# Nanobody swaps at a site on 5-hydroxyisourate hydrolase

This site on bacterial 5-hydroxyisourate hydrolase poses a problem of mixed chemistry. Its strands carry leucines and a proline among histidines and hydroxyl-bearing residues, while its loops add amides and charges. A binder has to cover the greasy parts without burying polar groups that lack a partner.

Target sequence: MPKLTTHVLNQAEGIAGSGIHIVLEQLAADGSCHEIARSVTNADGRLDAPLLDDDQPGDYRLSFMVGEYFATRPCGKGMLMRIPVECSLEAEGHYHIPLLVTPWAYSVYRGS

Starting nanobody (VHH): EVQLVESGGGLVQPGGSLRLSCAASGRTFNILFMGWYRQAPGKGRELVAGIYVRNDRTGYADSVKGRFTISRDNAKNTLYLQMNSLRPEDTAVYYCAFWKLVLRGGDEEIILYWGQGTLVTVSS

Modelled complex:
Amino acid sequence: MPKLTTHVLNQAEGIAGSGIHIVLEQLAADGSCHEIARSVTNADGRLDAPLLDDDQPGDYRLSFMVGEYFATRPCGKGMLMRIPVECSLEAEGHYHIPLLVTPWAYSVYRGS
Amino acid sequence: EVQLVESGGGLVQPGGSLRLSCAASGRTFNILFMGWYRQAPGKGRELVAGIYVRNDRTGYADSVKGRFTISRDNAKNTLYLQMNSLRPEDTAVYYCAFWKLVLRGGDEEIILYWGQGTLVTVSS
């Protein structure tokens, strides 16, 4: 079973990205998608529970709601609202996807 | 493991210039991003300028665009911030920060290293 984790870092303020809403959607072969999980990053910018734990391999979209997050921050909101990361997960493995984010730019890496 | 030491801060009149330096030592490999942050009294730290190490792309906060220039010297492991046309609102402690990628087992960790800061005061 695939495991999906993340670590969000607020690069604009040099802190963990705490309190960021994350939505996970499953993508079907017919082009449809549906939400399968929601979470909010904890004080360390991580998730307290896996987004995928008993789910099947396949295609997913992991979305970070950064616009609403930065709207509450001293650095302020920029042009970025939602950052989607579409990924294909196989039957096994730990997929770690850190996000470094500012209001204007982001970097995404596969950490595992 | 990574040590960062800032220098070049001081007192300057509005319209003046300063050049900040950040000397890096220790295990300075796998750095993703190098940045200058500042912290004014009563405020949080904010990114002022940064360099993405992979492609040398630079970025600046809107408040300093056209006035500040970030650069680095690869041979000396040193990051610079040239600050021109300084204003009273630029008064802050300026920090150098390195964002280092560490790969351990199946997980990526990003470690953030800070210098101790250098004070810049812009006073009329």

All structures and binding outcomes here are computational estimates, and none has been measured. Each trial makes one swap in the template, meaning the best design so far. Numbering is sequential along each chain and follows no antibody scheme.

## Trial 1: D107N

With D107N in CDR3, binding is expected to stay about level with the template. Asn107 keeps the aspartate's hydrogen bond to target His94 and rests against His94 and His96. Elsewhere, binder Ile110 gains contact with target Pro98, while binder Glu108 loses a backbone hydrogen bond to target Gly111. These changes may offset each other, and Asp107 stays.

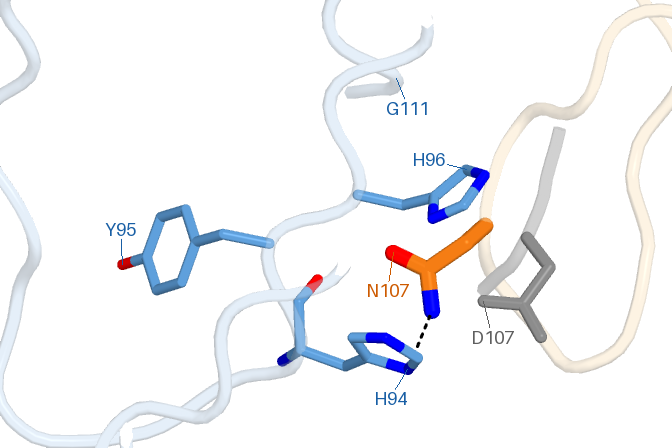
D107N near target His94, His96 and Gly111, with the old side chain gray, the new one orange and target residues blue. Throughout, dashed lines are the polar contacts of just the one model drawn; the description keeps to bonds found in a majority of the models.

## Trial 2: G106S

Following G106S in CDR3, predicted binding is essentially unchanged. Glycine and serine both only graze target Ser112, so the added hydroxyl seems to have little to do. Gly106 stays.

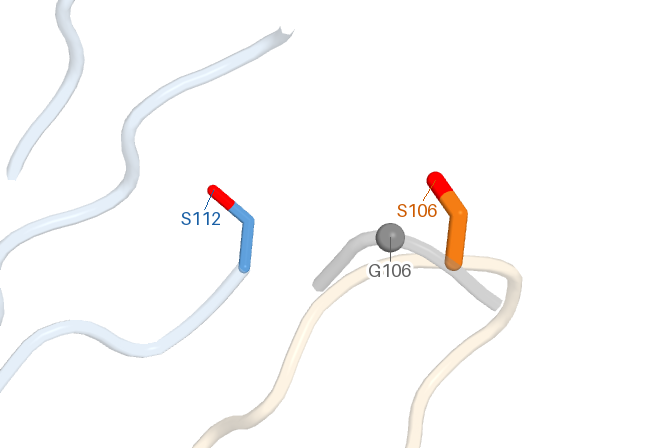
G106S beside target Ser112.

## Trial 3: E109W

Consider E109W in CDR3: it hurts predicted binding badly. Glu109 forms a salt bridge with target Arg46, whereas the tryptophan variant cannot be placed reliably on the target. Lost charge pairing, added bulk or both may be responsible. Glu109 stays.

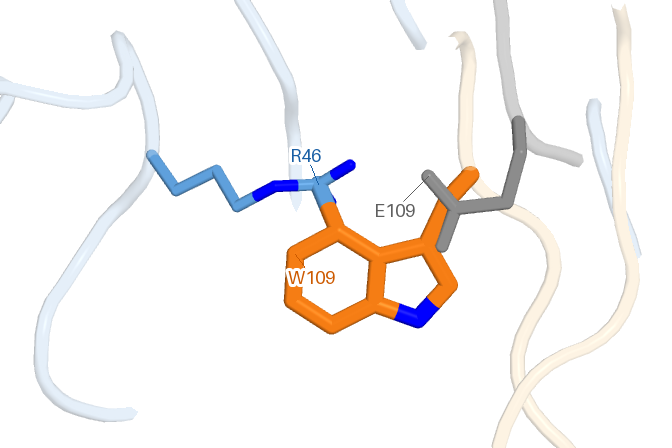
E109W beside target Arg46.

## Trial 4: E108D

Once E108D is made in CDR3, binding is expected to roughly match the template's. Asp108 still lies against target Gly111 and pairs with it backbone to backbone, although a hydrogen bond to target His96 disappears. Reliance on the main chain may explain why a shorter side chain is tolerated. Glu108 stays.

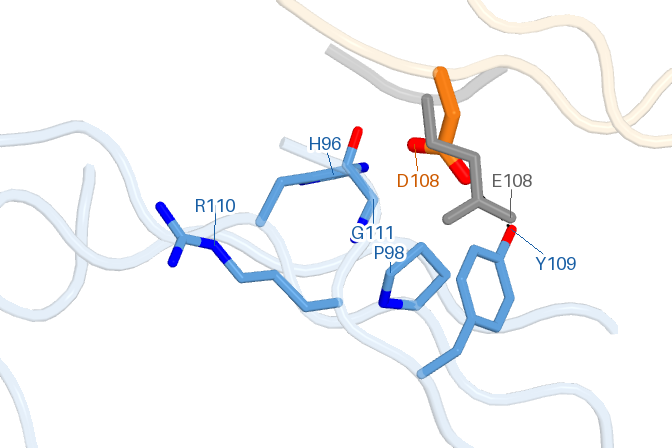
E108D with target His96, Tyr109 and Gly111.

## Trial 5: Y52H

After Y52H in CDR2, modelled binding is about the same. Tyr52 hydrogen-bonds to target Gln11, while histidine merely brushes target Ser107, so that bond appears dispensable. The template keeps Tyr52.

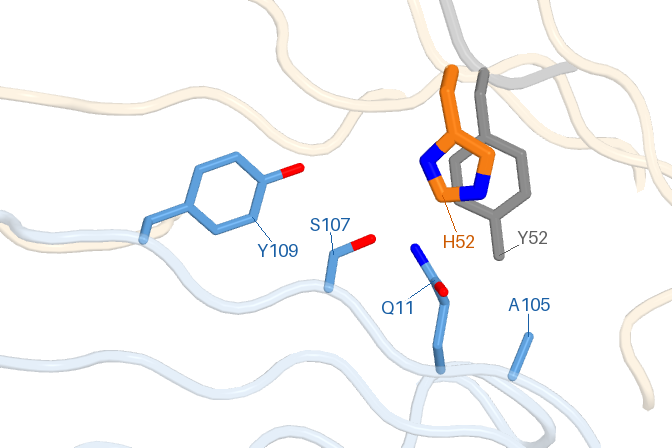
Y52H with target Gln11, Ala105 and Ser107.

## Trial 6: I110P

Take I110P in CDR3: it helps predicted binding. Proline keeps isoleucine's contacts with target Leu9 and Leu100 and adds Pro98. Binder Glu108 gains a backbone hydrogen bond to target Tyr109, and binder Glu109 now touches and hydrogen-bonds to target His96. Proline's ring restricts the backbone and may hold the loop in a shape that suits these strands.

The gain comes despite losses: binder Leu32 leaves target Tyr109, and binder Tyr52 and Asp107 lose their hydrogen bonds to target Gln11 and His94, respectively. I110P enters the template.

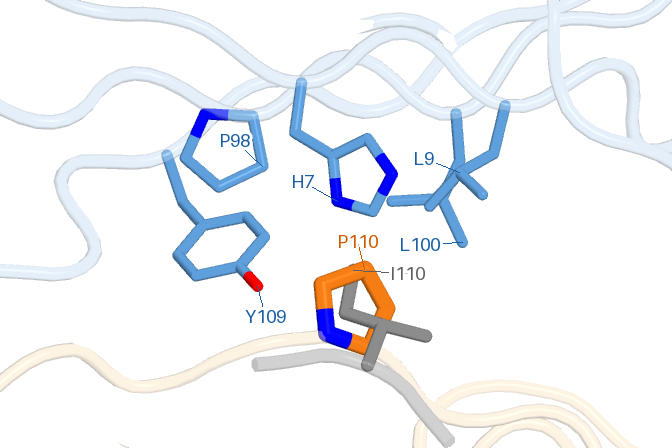
I110P with target Leu9, Pro98 and Leu100.

## Trial 7: D107T

With D107T, binding is expected to remain near the new template's level. Aspartate and threonine both lean on target His96, suggesting that this contact needs no charge. Asp107 stays.

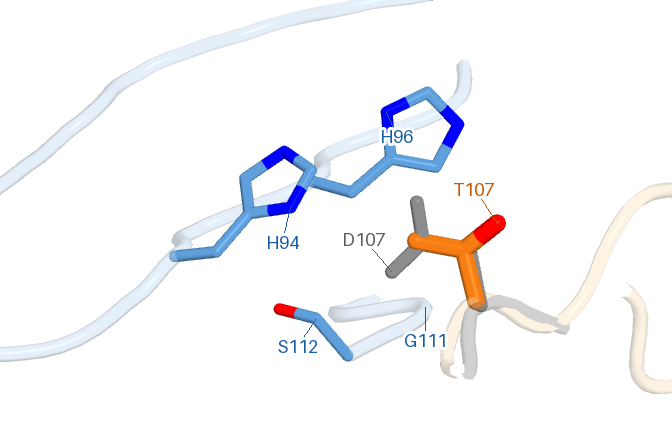
D107T near target His94 and His96.

## Trial 8: F33W

Following F33W in CDR1, predicted binding is severely impaired. Phe33 only skims target Gln11 in this template, and the variant yields no trustworthy bound arrangement. The larger indole may not fit. The swap is dropped.

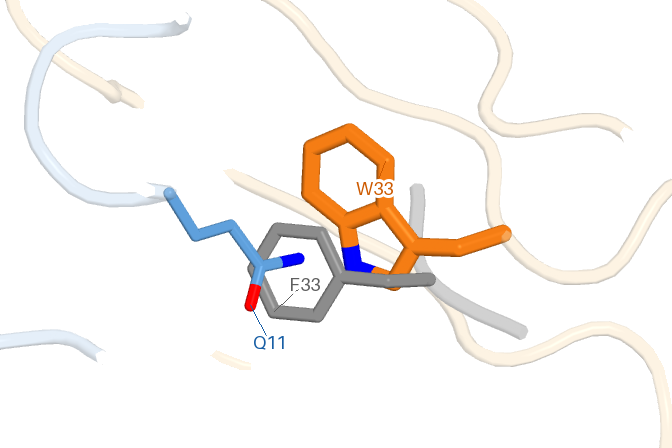
F33W beside target Gln11.

## Trial 9: P110R

Consider P110R: it greatly weakens predicted binding. Pro110 sits on target Leu9, Pro98 and Leu100, but with arginine the complex cannot be modelled with confidence. A long, charged side chain probably suits this nonpolar patch poorly. Pro110 stays.

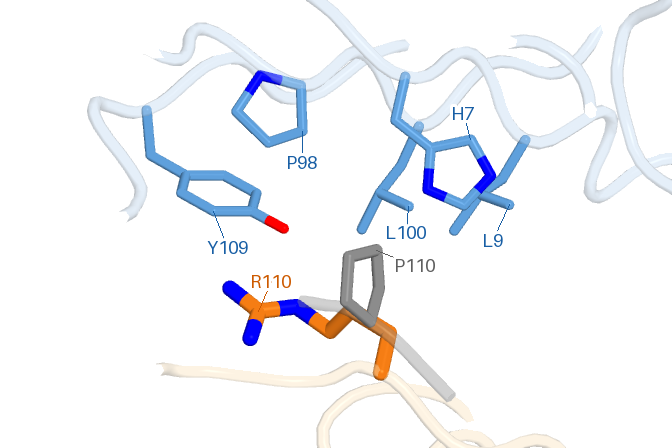
P110R with target Leu9, Pro98 and Leu100.

## Trial 10: P110L

Once P110L is made, binding is expected to fall far below the template's. Leucine is nonpolar like the patch that proline covers, yet this variant also lacks a reliable placement. Shape or backbone restraint therefore seems to matter beyond greasiness. Pro110 stays.

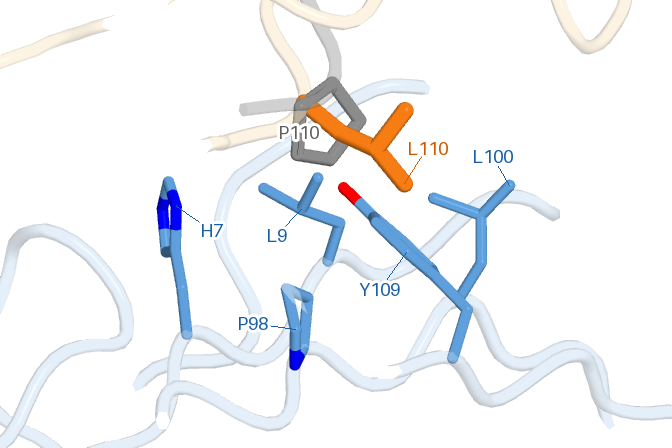
P110L with target Leu9, Pro98 and Leu100.

## Trial 11: G106S

After G106S, now alongside Pro110, computed binding hardly moves. Either residue makes only glancing contact with target Gly111 and Ser112, as befits a position at the rim. Gly106 stays.

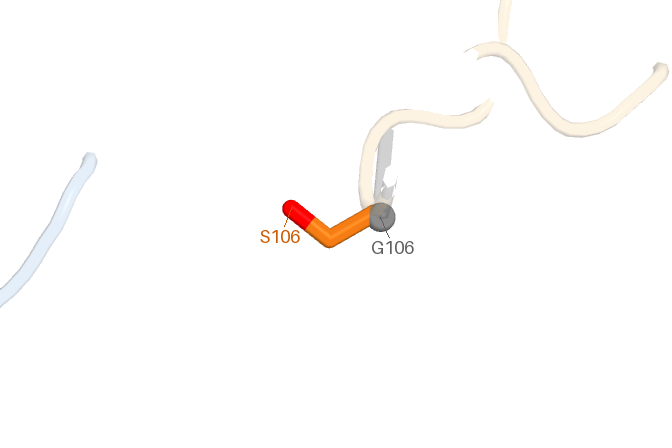
G106S, with no target residue close enough to be drawn.

## Trial 12: Y52F

Take Y52F: it hurts predicted binding. Tyr52 lightly touches target Gln11, Thr102, Ala105 and Ser107. Phenylalanine settles against Ala105, and binder Trp114 loses contact with target Gly14. The hydroxyl may suit these largely polar surroundings even without a steady hydrogen bond. Tyr52 stays.

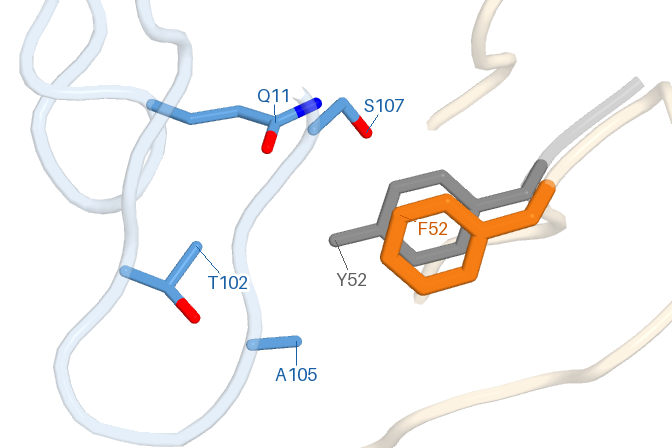
Y52F with target Gln11, Thr102, Ala105 and Ser107.

## Trial 13: F33M

With F33M, binding is expected to increase over the template. Methionine rests against target Gln11, which phenylalanine only skims, although binder Pro110 loses contact with target Pro98. A slim, flexible chain may fit here better than the rigid rings of phenylalanine or tryptophan. F33M joins I110P in the template.

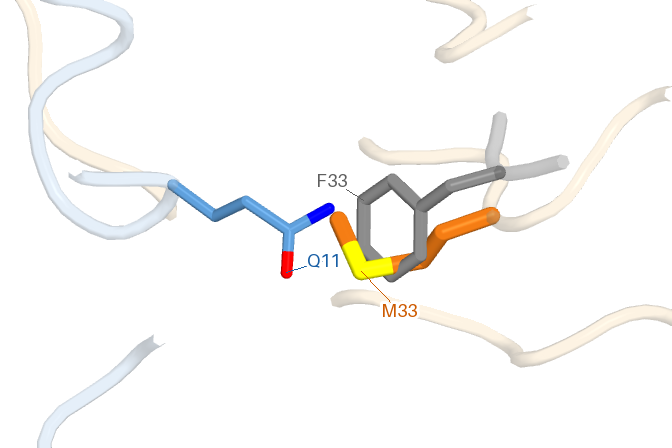
F33M beside target Gln11.

## Trial 14: Y52F

Following Y52F on the Met33 template, predicted binding drops sharply. Tyr52 now lies against target Ala105, and without its hydroxyl the nanobody has no dependable placement. That contact alone does not explain so large a loss. Tyr52 stays.

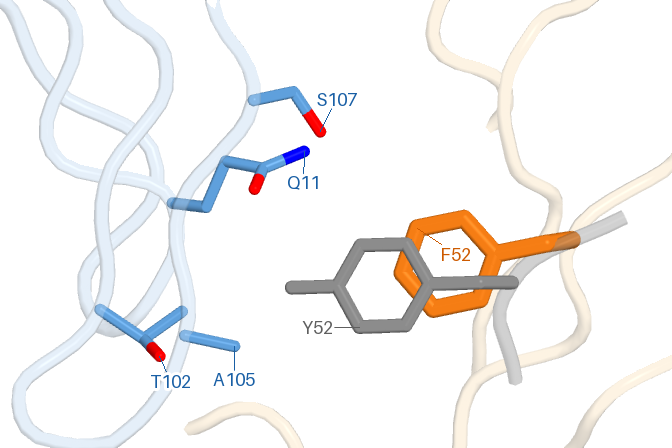
Y52F near target Gln11, Thr102, Ala105 and Ser107.

## Trial 15: L32E

Consider L32E in CDR1: it helps predicted binding greatly. Leu32 contacts target Leu100 in this template. Glutamate keeps that contact, lies against target Ser107 and hydrogen-bonds to both Ser107 and Gln11. Binder Pro110 also regains target Pro98.

Glutamate plausibly serves both kinds of surface, with its methylenes covering the leucine while its carboxylate accepts bonds from the polar neighbours. L32E enters the template.

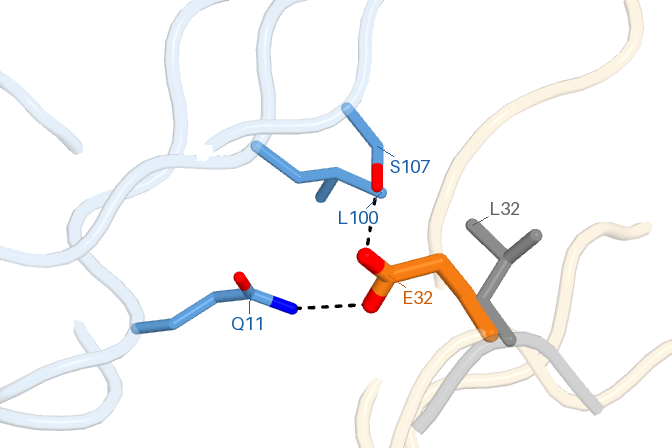
L32E with target Gln11, Leu100 and Ser107.

## Trial 16: W99H

Once W99H is made in CDR3, binding is expected to decrease steeply. Trp99 spans target Leu9, Gln11, Gly14 and Leu100. Histidine retains only Gln11, adding a hydrogen bond to it, and binder Pro110 picks up target His7. These gains apparently cannot replace the indole's broad nonpolar cover. Trp99 stays.

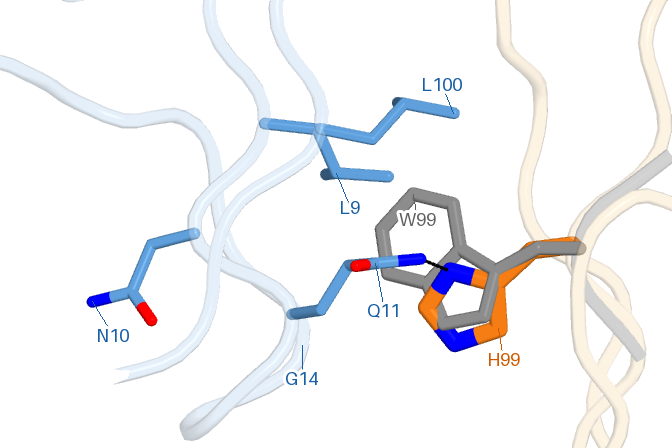
W99H with target Leu9, Gln11, Gly14 and Leu100.

## Trial 17: L112G

After L112G in CDR3, modelled binding is much weaker. Leu112 covers target Gly14, whereas glycine makes no lasting contact. Binder Trp99, Glu109 and Pro110 also lose their packing against target Leu100, His96 and Pro98, respectively, which suggests that the leucine braces the loop. A new hydrogen bond from binder Arg45 to the backbone of target Gly14 does not compensate. Leu112 stays.

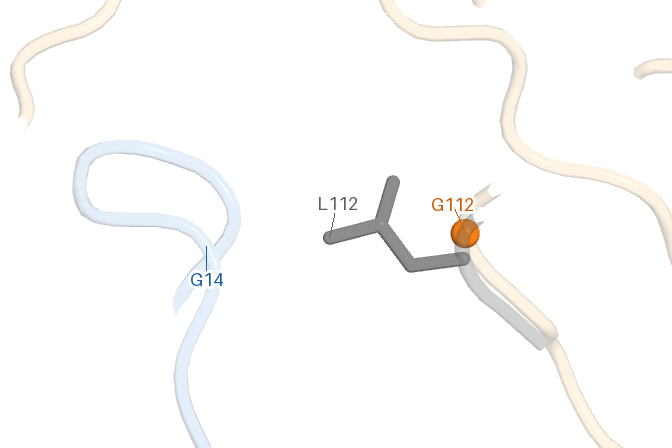
L112G beside target Gly14.

## Trial 18: Y52L

Take Y52L: it hurts predicted binding severely. Tyrosine rests on target Ala105, but leucine finds no consistent partner, and binder Pro110 slips off target Pro98. With histidine tolerated on the starting design and phenylalanine disfavored later, this position may prefer a ring with a polar group. Tyr52 stays.

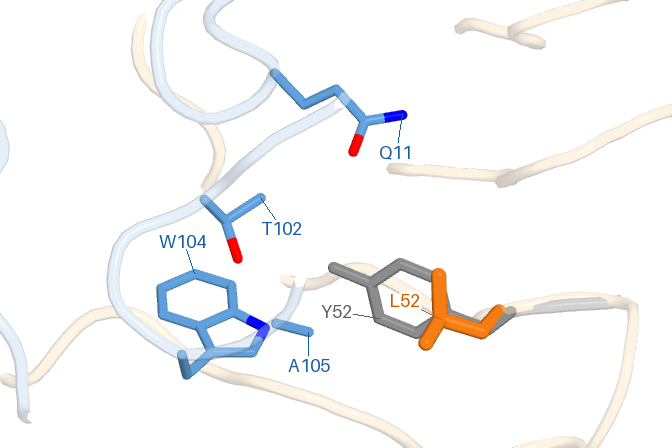
Y52L with target Gln11, Thr102, Trp104 and Ala105.

## The design with L32E, F33M and I110P

The best design overall carries L32E, F33M and I110P. It is predicted to bind far better than the starting nanobody, and its interface is modelled with confidence.

Final sequence: EVQLVESGGGLVQPGGSLRLSCAASGRTFNIEMMGWYRQAPGKGRELVAGIYVRNDRTGYADSVKGRFTISRDNAKNTLYLQMNSLRPEDTAVYYCAFWKLVLRGGDEEPILYWGQGTLVTVSS

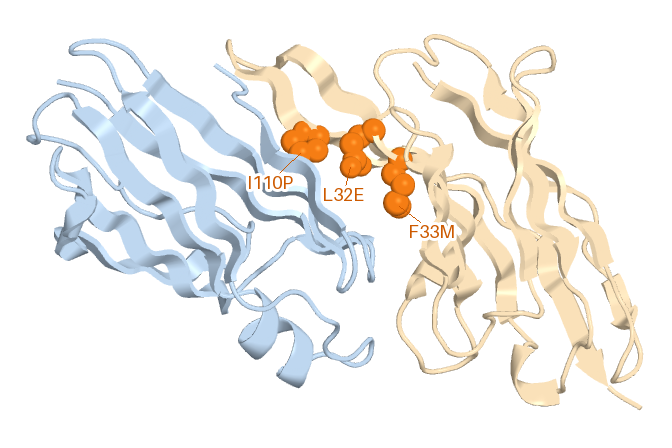
The whole final complex, with the target pale blue, the binder pale orange and the side chains that differ from the start as orange spheres.

## What this target wants from a binder

The predictions favor well-shaped nonpolar cover from CDR3. Binder Trp99 and Pro110 share target Leu9 and Leu100, with the proline extending to Pro98, while binder Leu112 covers target Gly14.

Around that core, they favor carboxylates with partners. Binder Glu32 bonds to target Gln11 and Ser107, and binder Glu109 to target Arg46, His7 and His96. A flexible methionine is preferred at binder position 33, and a polar aromatic such as tyrosine at 52. Framework Tyr37 and Leu47 hydrogen-bond to the target backbone at Gln11 and Ala12, though no trial tests them. The modest swaps tried at binder positions 106 to 108 make little predicted difference.

The predictions argue against tryptophan at binder positions 33 and 109, arginine or leucine at 110, wholly nonpolar side chains at 52, and shrinking Trp99 or Leu112.